The starting design is a 68-residue helical minibinder, set against a universal stress protein from Halorubellus.

Target sequence, which may be one domain of the protein: MTLLVPYDGSALSKTALSRAQTFAEFTDEDLLALVVIPDEPGYAHRHDWLDPADTFDVGVVERKLTQEIRDVAPDAEVRAEFVENTEPTADTTMIVVRTIKEVAAELAVSVVFVGSQNAGKVTRPLASIGGTVADDARYDVHIVRHPDPEFADE

Starting binder sequence: SNKELFKKLEEKVKSFPLKDSQTYKRLIRLFKIYKKKGDYSLDVIRYLASIFLILIEESEQIKRRLKQ

Here is the predicted structure of the unmutated complex.
């Protein structure tokens, strides 16, 4: 079974990744860090994925975030999902959360480790493209509410 | 093996410094219960590991307060 950690570079996601690595060590489960990169430079800037002088480049973002994940959880597999917002009524955060839920449903995920700001969005069953499949692919959610001091910036 | 994973987790918990925590004491008691039952299933190991994450969070909260 697989442990899933959505990673966005935040102190909470680093803390969630650290918890998941500890959990995997004792359960012998696969650890997957998921990076969802929307085709929207504004999203990348809000998450501080880019140096101010850099042109938006999904490959540069993927490499930077992959290295950060490896620094926290060396044994984690890393998966990047590049997504376009093709729905006029959906905001970028909704697309990111939907992608996380779709990956969780695709894999035999046992636990999703998330920061508190996304917890309510991830805990609901997926109303996926195919409908009800996520209700049968049960997973627990581990919620991280406070960043560990070692990841707290500044 | 599952039994090896169970023992690895138990050893890590026993070495944890926050021994006066109610979470620590519950973990130690639960390890004894499941050993007596001979239940080393992955479900049990995952349950105990999830409680250990709670103990870790308690420890980090103490560190945070001491740095303030």
């Amino acid at each position: 079974m697989t442990l899933l950690v959505p990673y966005d570079g935040s102190a909470l996601s680093k803390t969630a990744l650290s918890r998941a690595q500890t959990f995997a060590e004792f359960t012998d489960e696969d650890l997957l860090a998921l990076v969802v990169i929307p085709d929207e430079p504004g999203y990348a800037h809000r998450h501080d994925w880019l140096d101010p002088a850099d042109t938006f480049d999904v490959g540069v973002v993927e490499r930077k975030l992959t290295q950060e994940i490896r620094d926290v959880a060396p044994d984690a597999e890393v998966r990047a999902e590049f997504v376009e917002n093709t729905e006029p009524t959906a905001d970028t955060t909704m697309i990111v959360v939907r992608t996380i839920k779709e990956v969780a449903a695709e894999l035999a995920v046992s636990v999703v480790f998330v920061g508190s700001q996304n917890a309510g969005k991830v805990t609901r069953p997926l109303a996926s493209i195919g409908g009800t499949v996520a209700d049968d692919a049960r997973y627990d959610v581990h919620i991280v509410r406070h960043p560990d001091p070692e990841f707290a910036d500044e | 093996s599952n039994k090896e994973l169970f023992k690895k987790l138990e050893e890590k918990v026993k070495s944890f410094p926050l021994k006066d925590s109610q979470t620590y004491k519950r973990l130690i008691r639960l390890f004894k219960i499941y050993k007596k039952k001979g239940d080393y299933s992955l479900d049990v190991i995952r349950y105990l590991a999830s409680i250990f994450l709670i103990l870790i969070e308690e420890s980090e909260q103490i560190k945070r307060r001491l740095k303030q």

Every structure and binding effect described here is predicted by computation rather than measured.

The binder's third helix supplies most of the interface. Its Ala49, Phe52, Leu53 and Ile56 lie along a target helix bearing Arg19, Thr22, Phe23 and Phe26. Binder Arg46 and Glu57 form salt bridges with target Glu29 and Arg19, respectively, while binder Glu60, Arg64 and Lys67 meet the target from His146 to Pro149. From the binder's first helix, Leu5, Lys8, Leu9 and Lys12 gather around target Glu25, Phe26 and Asp28.

Each mutant carries one binder edit and is compared with the parent sequence, meaning the best design so far.

## Mutant 1: L53F

Problem: What does L53F do in the middle of the third helix?

Solution: Computed binding goes down sharply. Leucine nestles among target Arg19, Thr22, Phe23, Phe113 and His142, whereas the mutant cannot be placed reliably on the target. This enclosed site probably lacks room for a rigid aromatic ring.

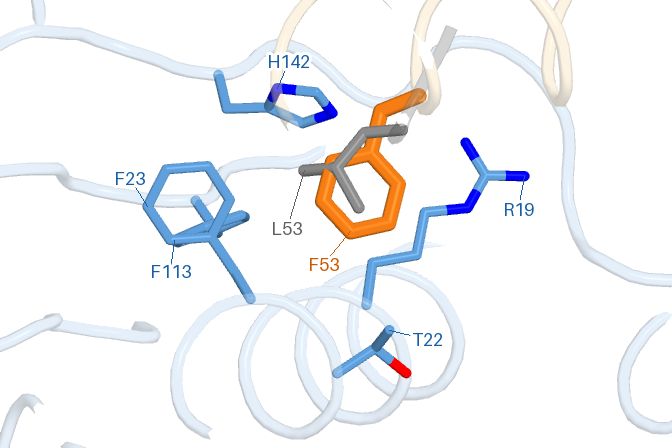
L53F among target Arg19, Thr22, Phe23, Phe113 and His142, with the old side chain gray, the new one orange and target residues blue. Dashes in these pictures mark polar contacts in a single prediction; only those that persist from model to model count as bonds in the text.

## Mutant 2: E60N

Problem: E60N trades an acid for a shorter, neutral amide. How does it fare?

Solution: The calculation disfavors it. Glutamate touches target Asp148 and Pro149, despite sharing the aspartate's charge. Asparagine keeps the proline contact and hydrogen-bonds to the aspartate, so the contacts alone do not explain the decline.

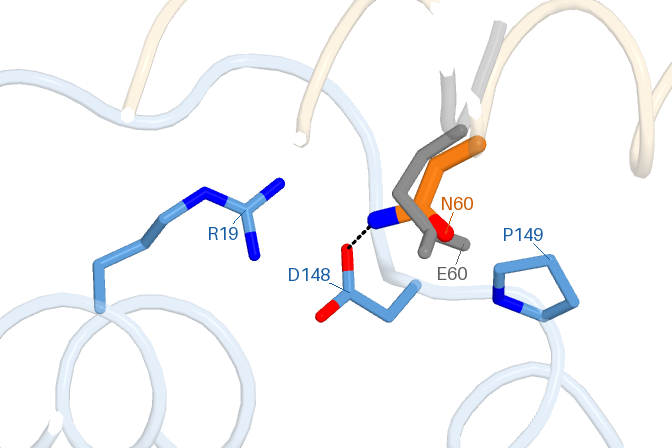
E60N beside target Arg19, Asp148 and Pro149.

## Mutant 3: L9V

Problem: What follows when L9V shortens a first-helix side chain?

Solution: The edit is predicted to be harmful. Both residues touch target Phe26, but binder Lys8 loses its contact with that ring. Binder Ala49 gains one, and binder Lys12 pairs with target Glu25. Valine's shorter reach or lower helix propensity may outweigh those gains.

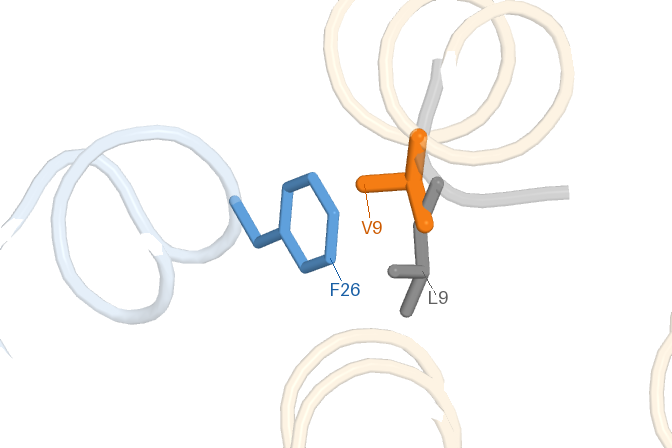
L9V next to target Phe26.

## Mutant 4: E60M

Problem: E60M replaces the acid with a flexible, nonpolar chain. What happens?

Solution: Computed binding goes up greatly, and E60M enters the parent sequence. Methionine keeps the contacts with target Asp148 and Pro149 without the charge repulsion. Since asparagine also removed the charge yet fared worse, the gain probably depends on methionine's longer, nonpolar side chain.

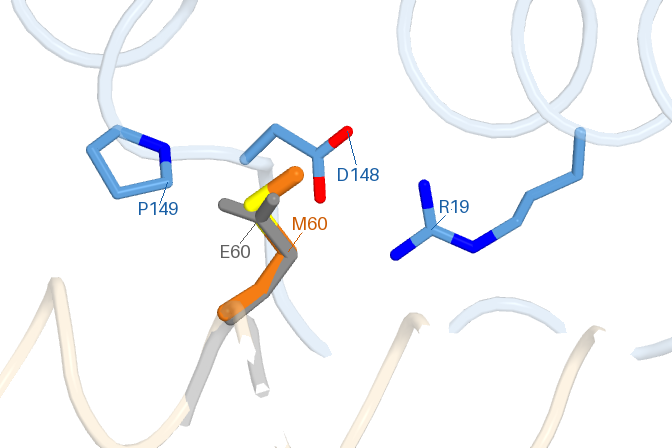
E60M with target Arg19, Asp148 and Pro149.

## Mutant 5: R46K

Problem: How does the complex respond to R46K, an exchange of basic residues?

Solution: It is predicted to be strongly destabilized. Arginine forms a salt bridge with target Glu29 and a hydrogen bond with target Ser110. Lysine still touches target Phe23, Thr27 and Glu29 but makes neither bond, suggesting that arginine's reach and forked tip matter. Binder Lys67 also loses a salt bridge with target Asp153.

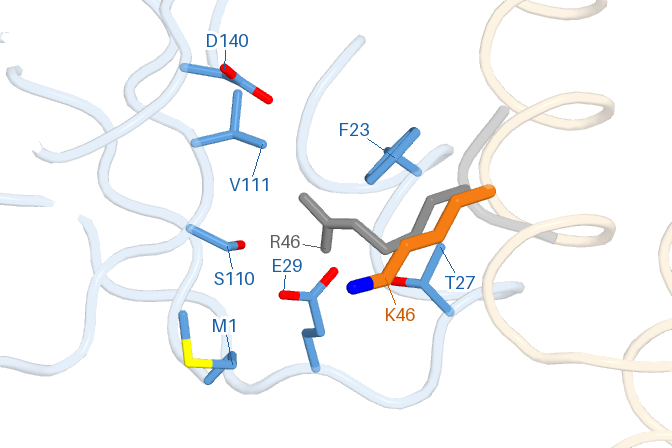
R46K near target Phe23, Thr27, Glu29 and Ser110.

## Mutant 6: L5N

Problem: L5N puts a polar amide beside a target loop. What is the effect?

Solution: It is predicted to be helpful, so the parent sequence now carries L5N and E60M. Leucine merely rests against target Asp28, while asparagine hydrogen-bonds to it and touches target Phe26. A hydrogen-bond donor plausibly suits this acidic neighbor. Nearby, binder Ile45 gains contacts with target Phe26 and Thr27, although binder Arg46 lets go of target Thr27 and Ser110.

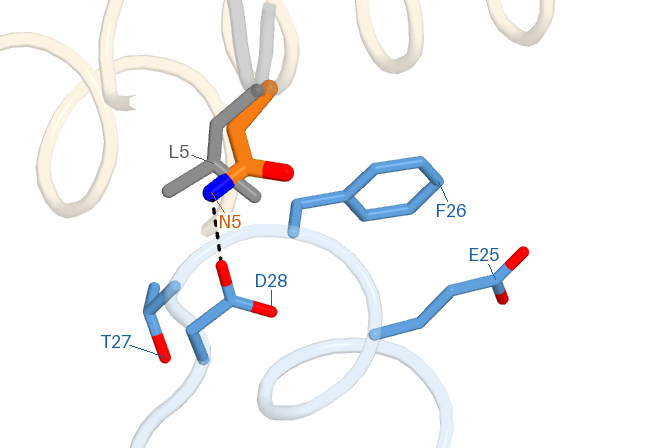
L5N alongside target Glu25, Phe26, Thr27 and Asp28.

## Mutant 7: M60N

Problem: With binder Asn5 in place, what does M60N do?

Solution: Computed binding falls steeply. Methionine's packing against target Asp148 gives way to a hydrogen bond, plus a contact with target Pro149. Binder Ile56 parts from target Arg19, and binder Arg64 loses both its salt bridge with target Asp148 and its like-charge approach to Arg19. A short amide again seems a poor fit.

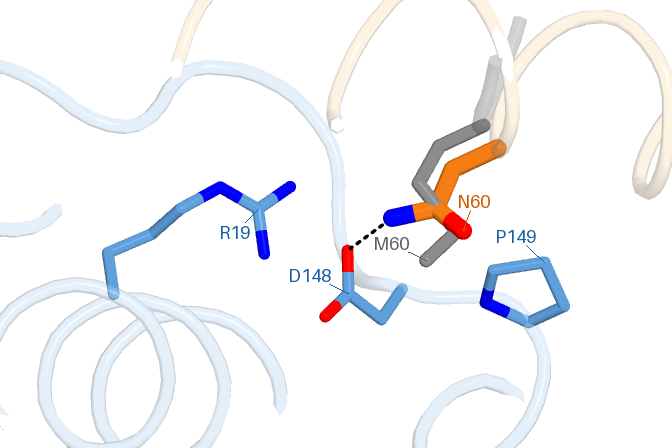
M60N near target Arg19, Asp148 and Pro149.

## Mutant 8: K12E

Problem: K12E reverses a charge on the first helix. What results?

Solution: The edit is predicted to destabilize the complex. Either side chain lies against target Phe26, so the contacts offer no explanation. Longer-range repulsion from the target's acidic residues is one possibility.

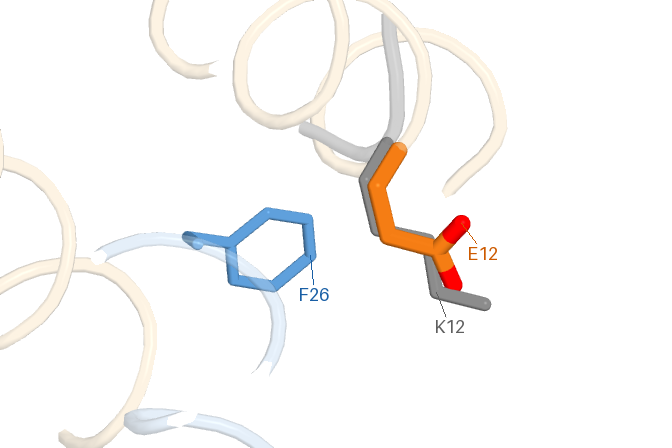
K12E beside target Phe26.

## Mutant 9: E57Y

Problem: How does E57Y, from acid to aromatic, affect the design?

Solution: The calculation strongly disfavors it. Tyrosine reaches target His146 and removes a like charge near target Asp148, but gives up the salt bridge with target Arg19, probably the main cost. Binder Ile56 also loses touch with that arginine, and binder Ile45 with target Thr27.

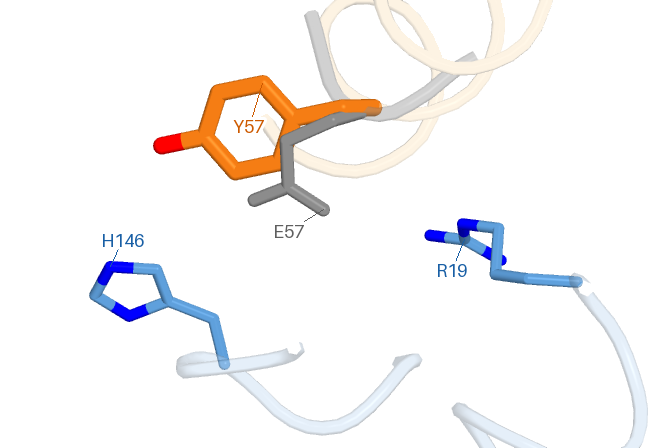
E57Y with target Arg19 and His146.

## Mutant 10: K67N

Problem: What does K67N change near the binder's C-terminus?

Solution: Computed binding stays about level, and the parent sequence keeps lysine. Lysine leans on target Pro149, which asparagine only grazes, so this contact appears to contribute little.

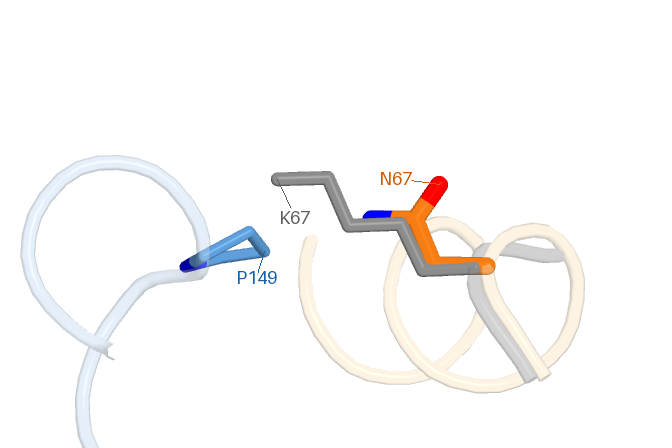
K67N next to target Pro149.

## Mutant 11: F52V

Problem: F52V swaps a ring for a small branched group. What follows?

Solution: This is predicted to be very harmful. Phenylalanine covers target Thr22 and Phe26, while valine makes no lasting contact with the target. Binder Leu53 also loses target Thr22. Valine is probably too short to span the gap.

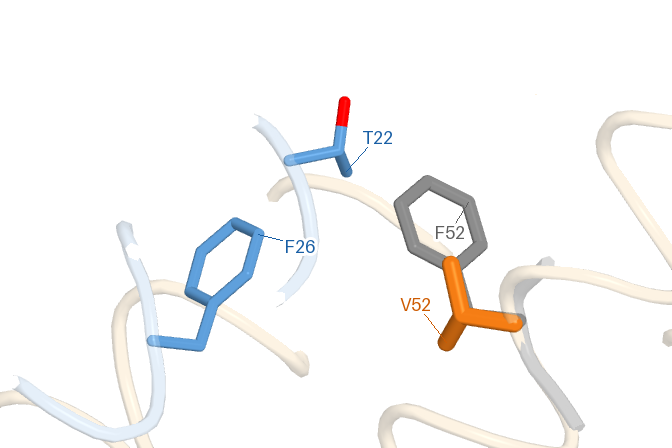
F52V near target Thr22 and Phe26.

## Mutant 12: N5D

Problem: What happens when N5D turns the amide into an acid of similar size?

Solution: Computed binding drops a long way. The hydrogen bond to target Asp28 and the contact with target Phe26 disappear. Aspartate cannot ordinarily donate that bond, and its charge, now close to Asp28, probably repels the target loop.

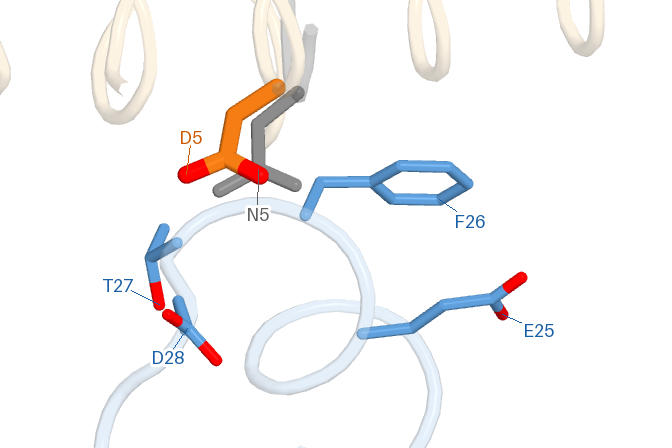
N5D beside target Glu25, Phe26, Thr27 and Asp28.

## Mutant 13: R46V

Problem: R46V makes a charged position small and nonpolar. How does it fare?

Solution: It is heavily disfavored by the calculation. Arginine lies against target Phe23 and pairs with target Glu29, but no dependable bound arrangement emerges with valine. Together with R46K, this suggests a specific need for arginine's length and bonding geometry.

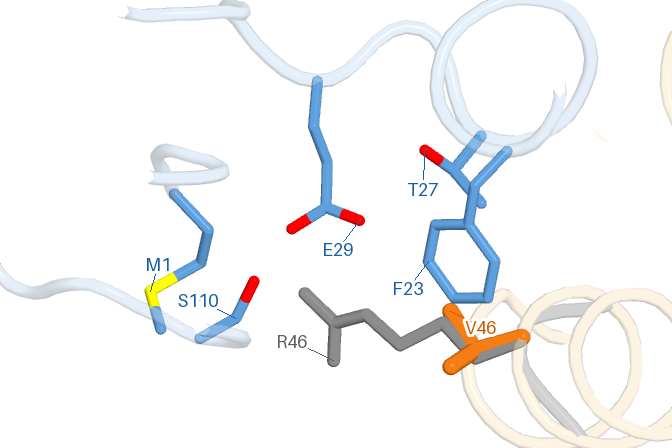
R46V laid onto the earlier design's pose, with target Phe23, Thr27, Glu29 and Ser110.

## Mutant 14: N5M

Problem: What is the effect of a long, nonpolar side chain in N5M?

Solution: The edit is predicted to destabilize the complex severely. Methionine touches target Thr27 in place of asparagine's contact with target Phe26 and hydrogen bond to target Asp28. Binder Leu42 and Ile45 lose their target contacts too. Leucine, aspartate and methionine all trail asparagine, consistent with a preference for a hydrogen-bond donor.

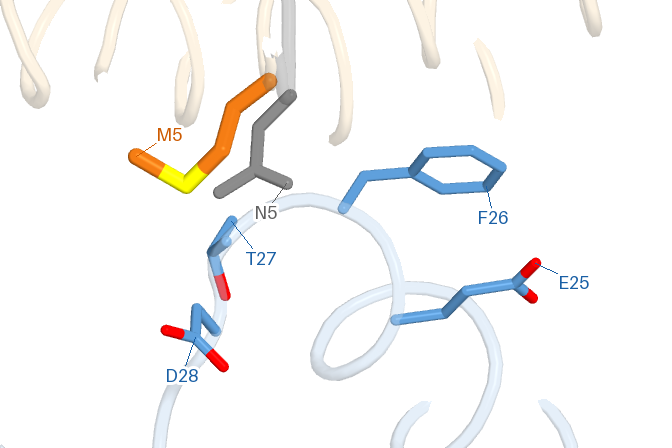
N5M with target Glu25, Phe26, Thr27 and Asp28.

## Mutant 15: F52Y

Problem: F52Y adds a hydroxyl to the ring. What does that do?

Solution: It is predicted to be harmless, with no clear gain, and is not kept. Tyrosine preserves the contacts with target Thr22 and Phe26, though binder Ile45 slips off target Thr27. Given the valine result, the aromatic ring seems to be what counts.

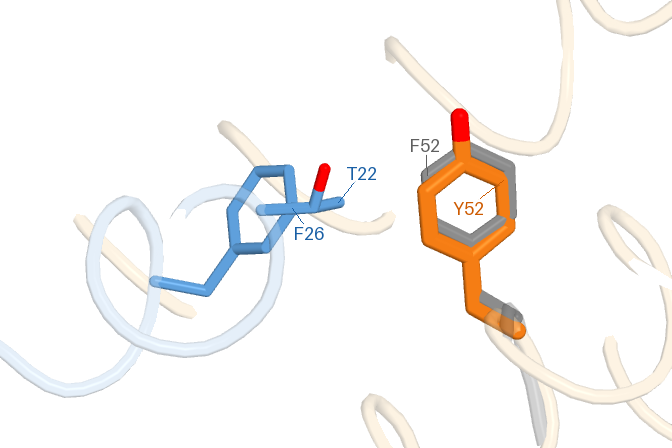
F52Y alongside target Thr22 and Phe26.

## Mutant 16: I45M

Problem: How does I45M, from branched to unbranched, affect the interface?

Solution: Computed binding hardly moves, so isoleucine stays. Methionine retains target Phe26 but not Thr27, and binder Lys8 loses a hydrogen bond to the backbone of target Glu25. These contacts appear minor or readily compensated.

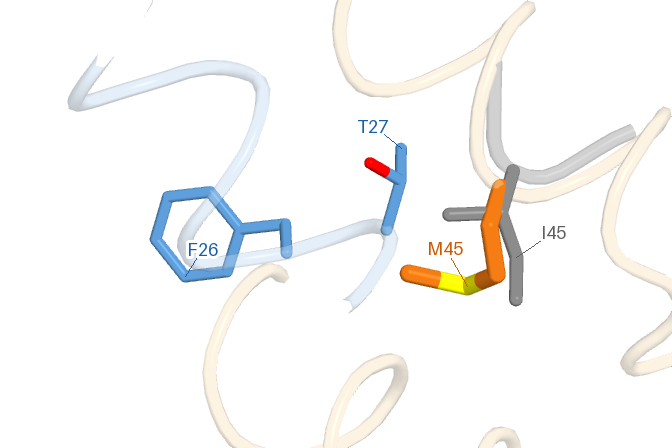
I45M near target Phe26 and Thr27.

## Mutant 17: K67R

Problem: What comes of exchanging lysine for arginine in K67R?

Solution: The calculation has no real preference, and the parent sequence is unchanged. Arginine keeps the contact with target Pro149 and adds a hydrogen bond to its backbone. As with K67N, interactions at this end of the helix seem to matter little.

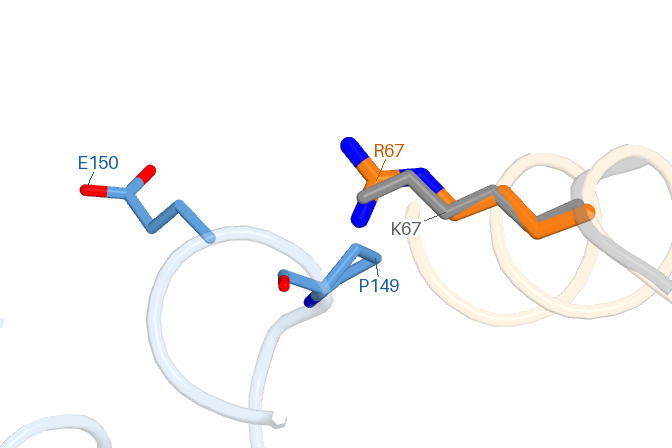
K67R beside target Pro149 and Glu150.

## Mutant 18: M60F

Problem: M60F replaces a flexible chain with an aromatic ring. What happens?

Solution: Computed binding goes down dramatically. Phenylalanine touches target Arg19 and Pro149 as well as Asp148, but binder Ile45, Phe52 and Ile56 lose target Thr27, Thr22 and Arg19, respectively. The ring may nudge the helix out of position, suggesting that shape matters alongside nonpolar character.

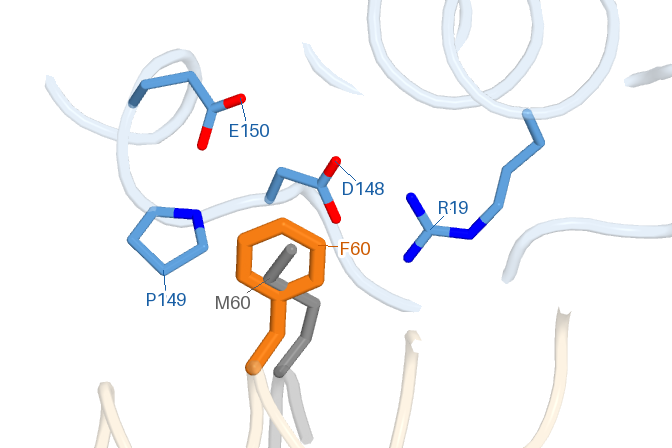
M60F among target Arg19, Asp148, Pro149 and Glu150.

## Mutant 19: L42I

Problem: What results when L42I moves a side chain's branch point?

Solution: The edit is predicted to be roughly neutral and is not carried forward. Both isomers touch target Thr27, which apparently accepts either shape. Binder Arg46 gains a contact with target Ser110, while binder Arg64 loses its salt bridge with target Asp148.

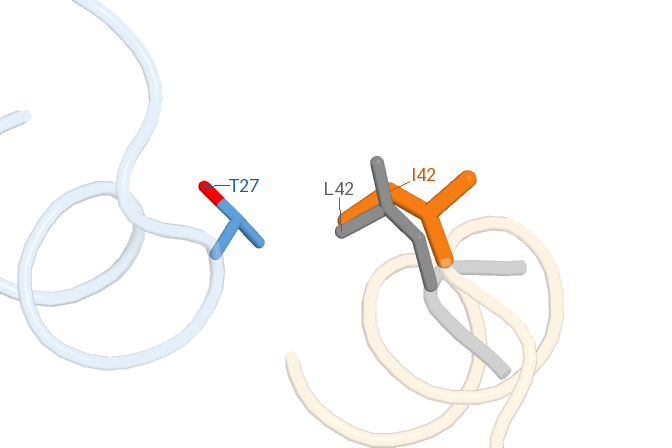
L42I next to target Thr27.

## What this target wants

The best design combines E60M and L5N, and its computed binding is far above that of the start, with a confidently predicted interface.

Final binder sequence: SNKENFKKLEEKVKSFPLKDSQTYKRLIRLFKIYKKKGDYSLDVIRYLASIFLILIEESMQIKRRLKQ

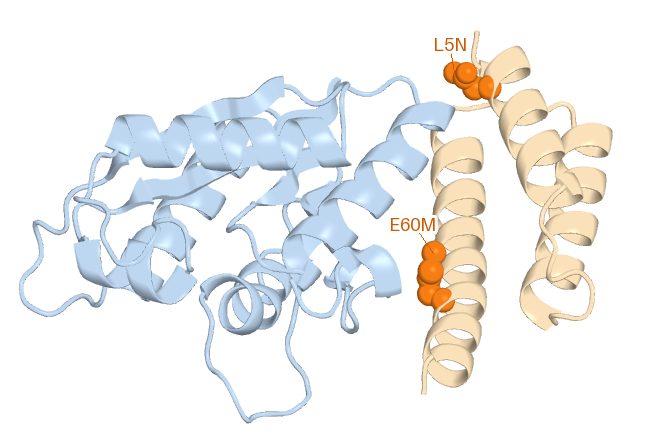
The whole final complex, with the target pale blue, the binder pale orange and the changed side chains, Asn5 and Met60, as orange spheres.

The predictions favor a closely fitted nonpolar core on the binder's third helix. Binder position 53 suits leucine, beside target Thr22, Phe23 and His142, and position 52 suits phenylalanine or tyrosine against target Thr22 and Phe26. Two salt bridges flank this core: binder Arg46 with target Glu29, and binder Glu57 with target Arg19.

The target's two aspartates at the site call for different partners in the calculation. Target Asp28 prefers a neutral hydrogen-bond donor, asparagine, at binder position 5. Target Asp148 prefers flexible, nonpolar methionine at position 60, even over a residue that hydrogen-bonds to it. Binder Leu9 and Lys12 are best retained beside target Phe26, while binder positions 42, 45 and 67 tolerate the edits tried.

The predictions argue against an aromatic ring at binder positions 53, 57 or 60, valine at 9 or 52, an acid at 5, 12 or 60, a nonpolar chain at 5, asparagine at 60, and replacing Arg46, even with lysine.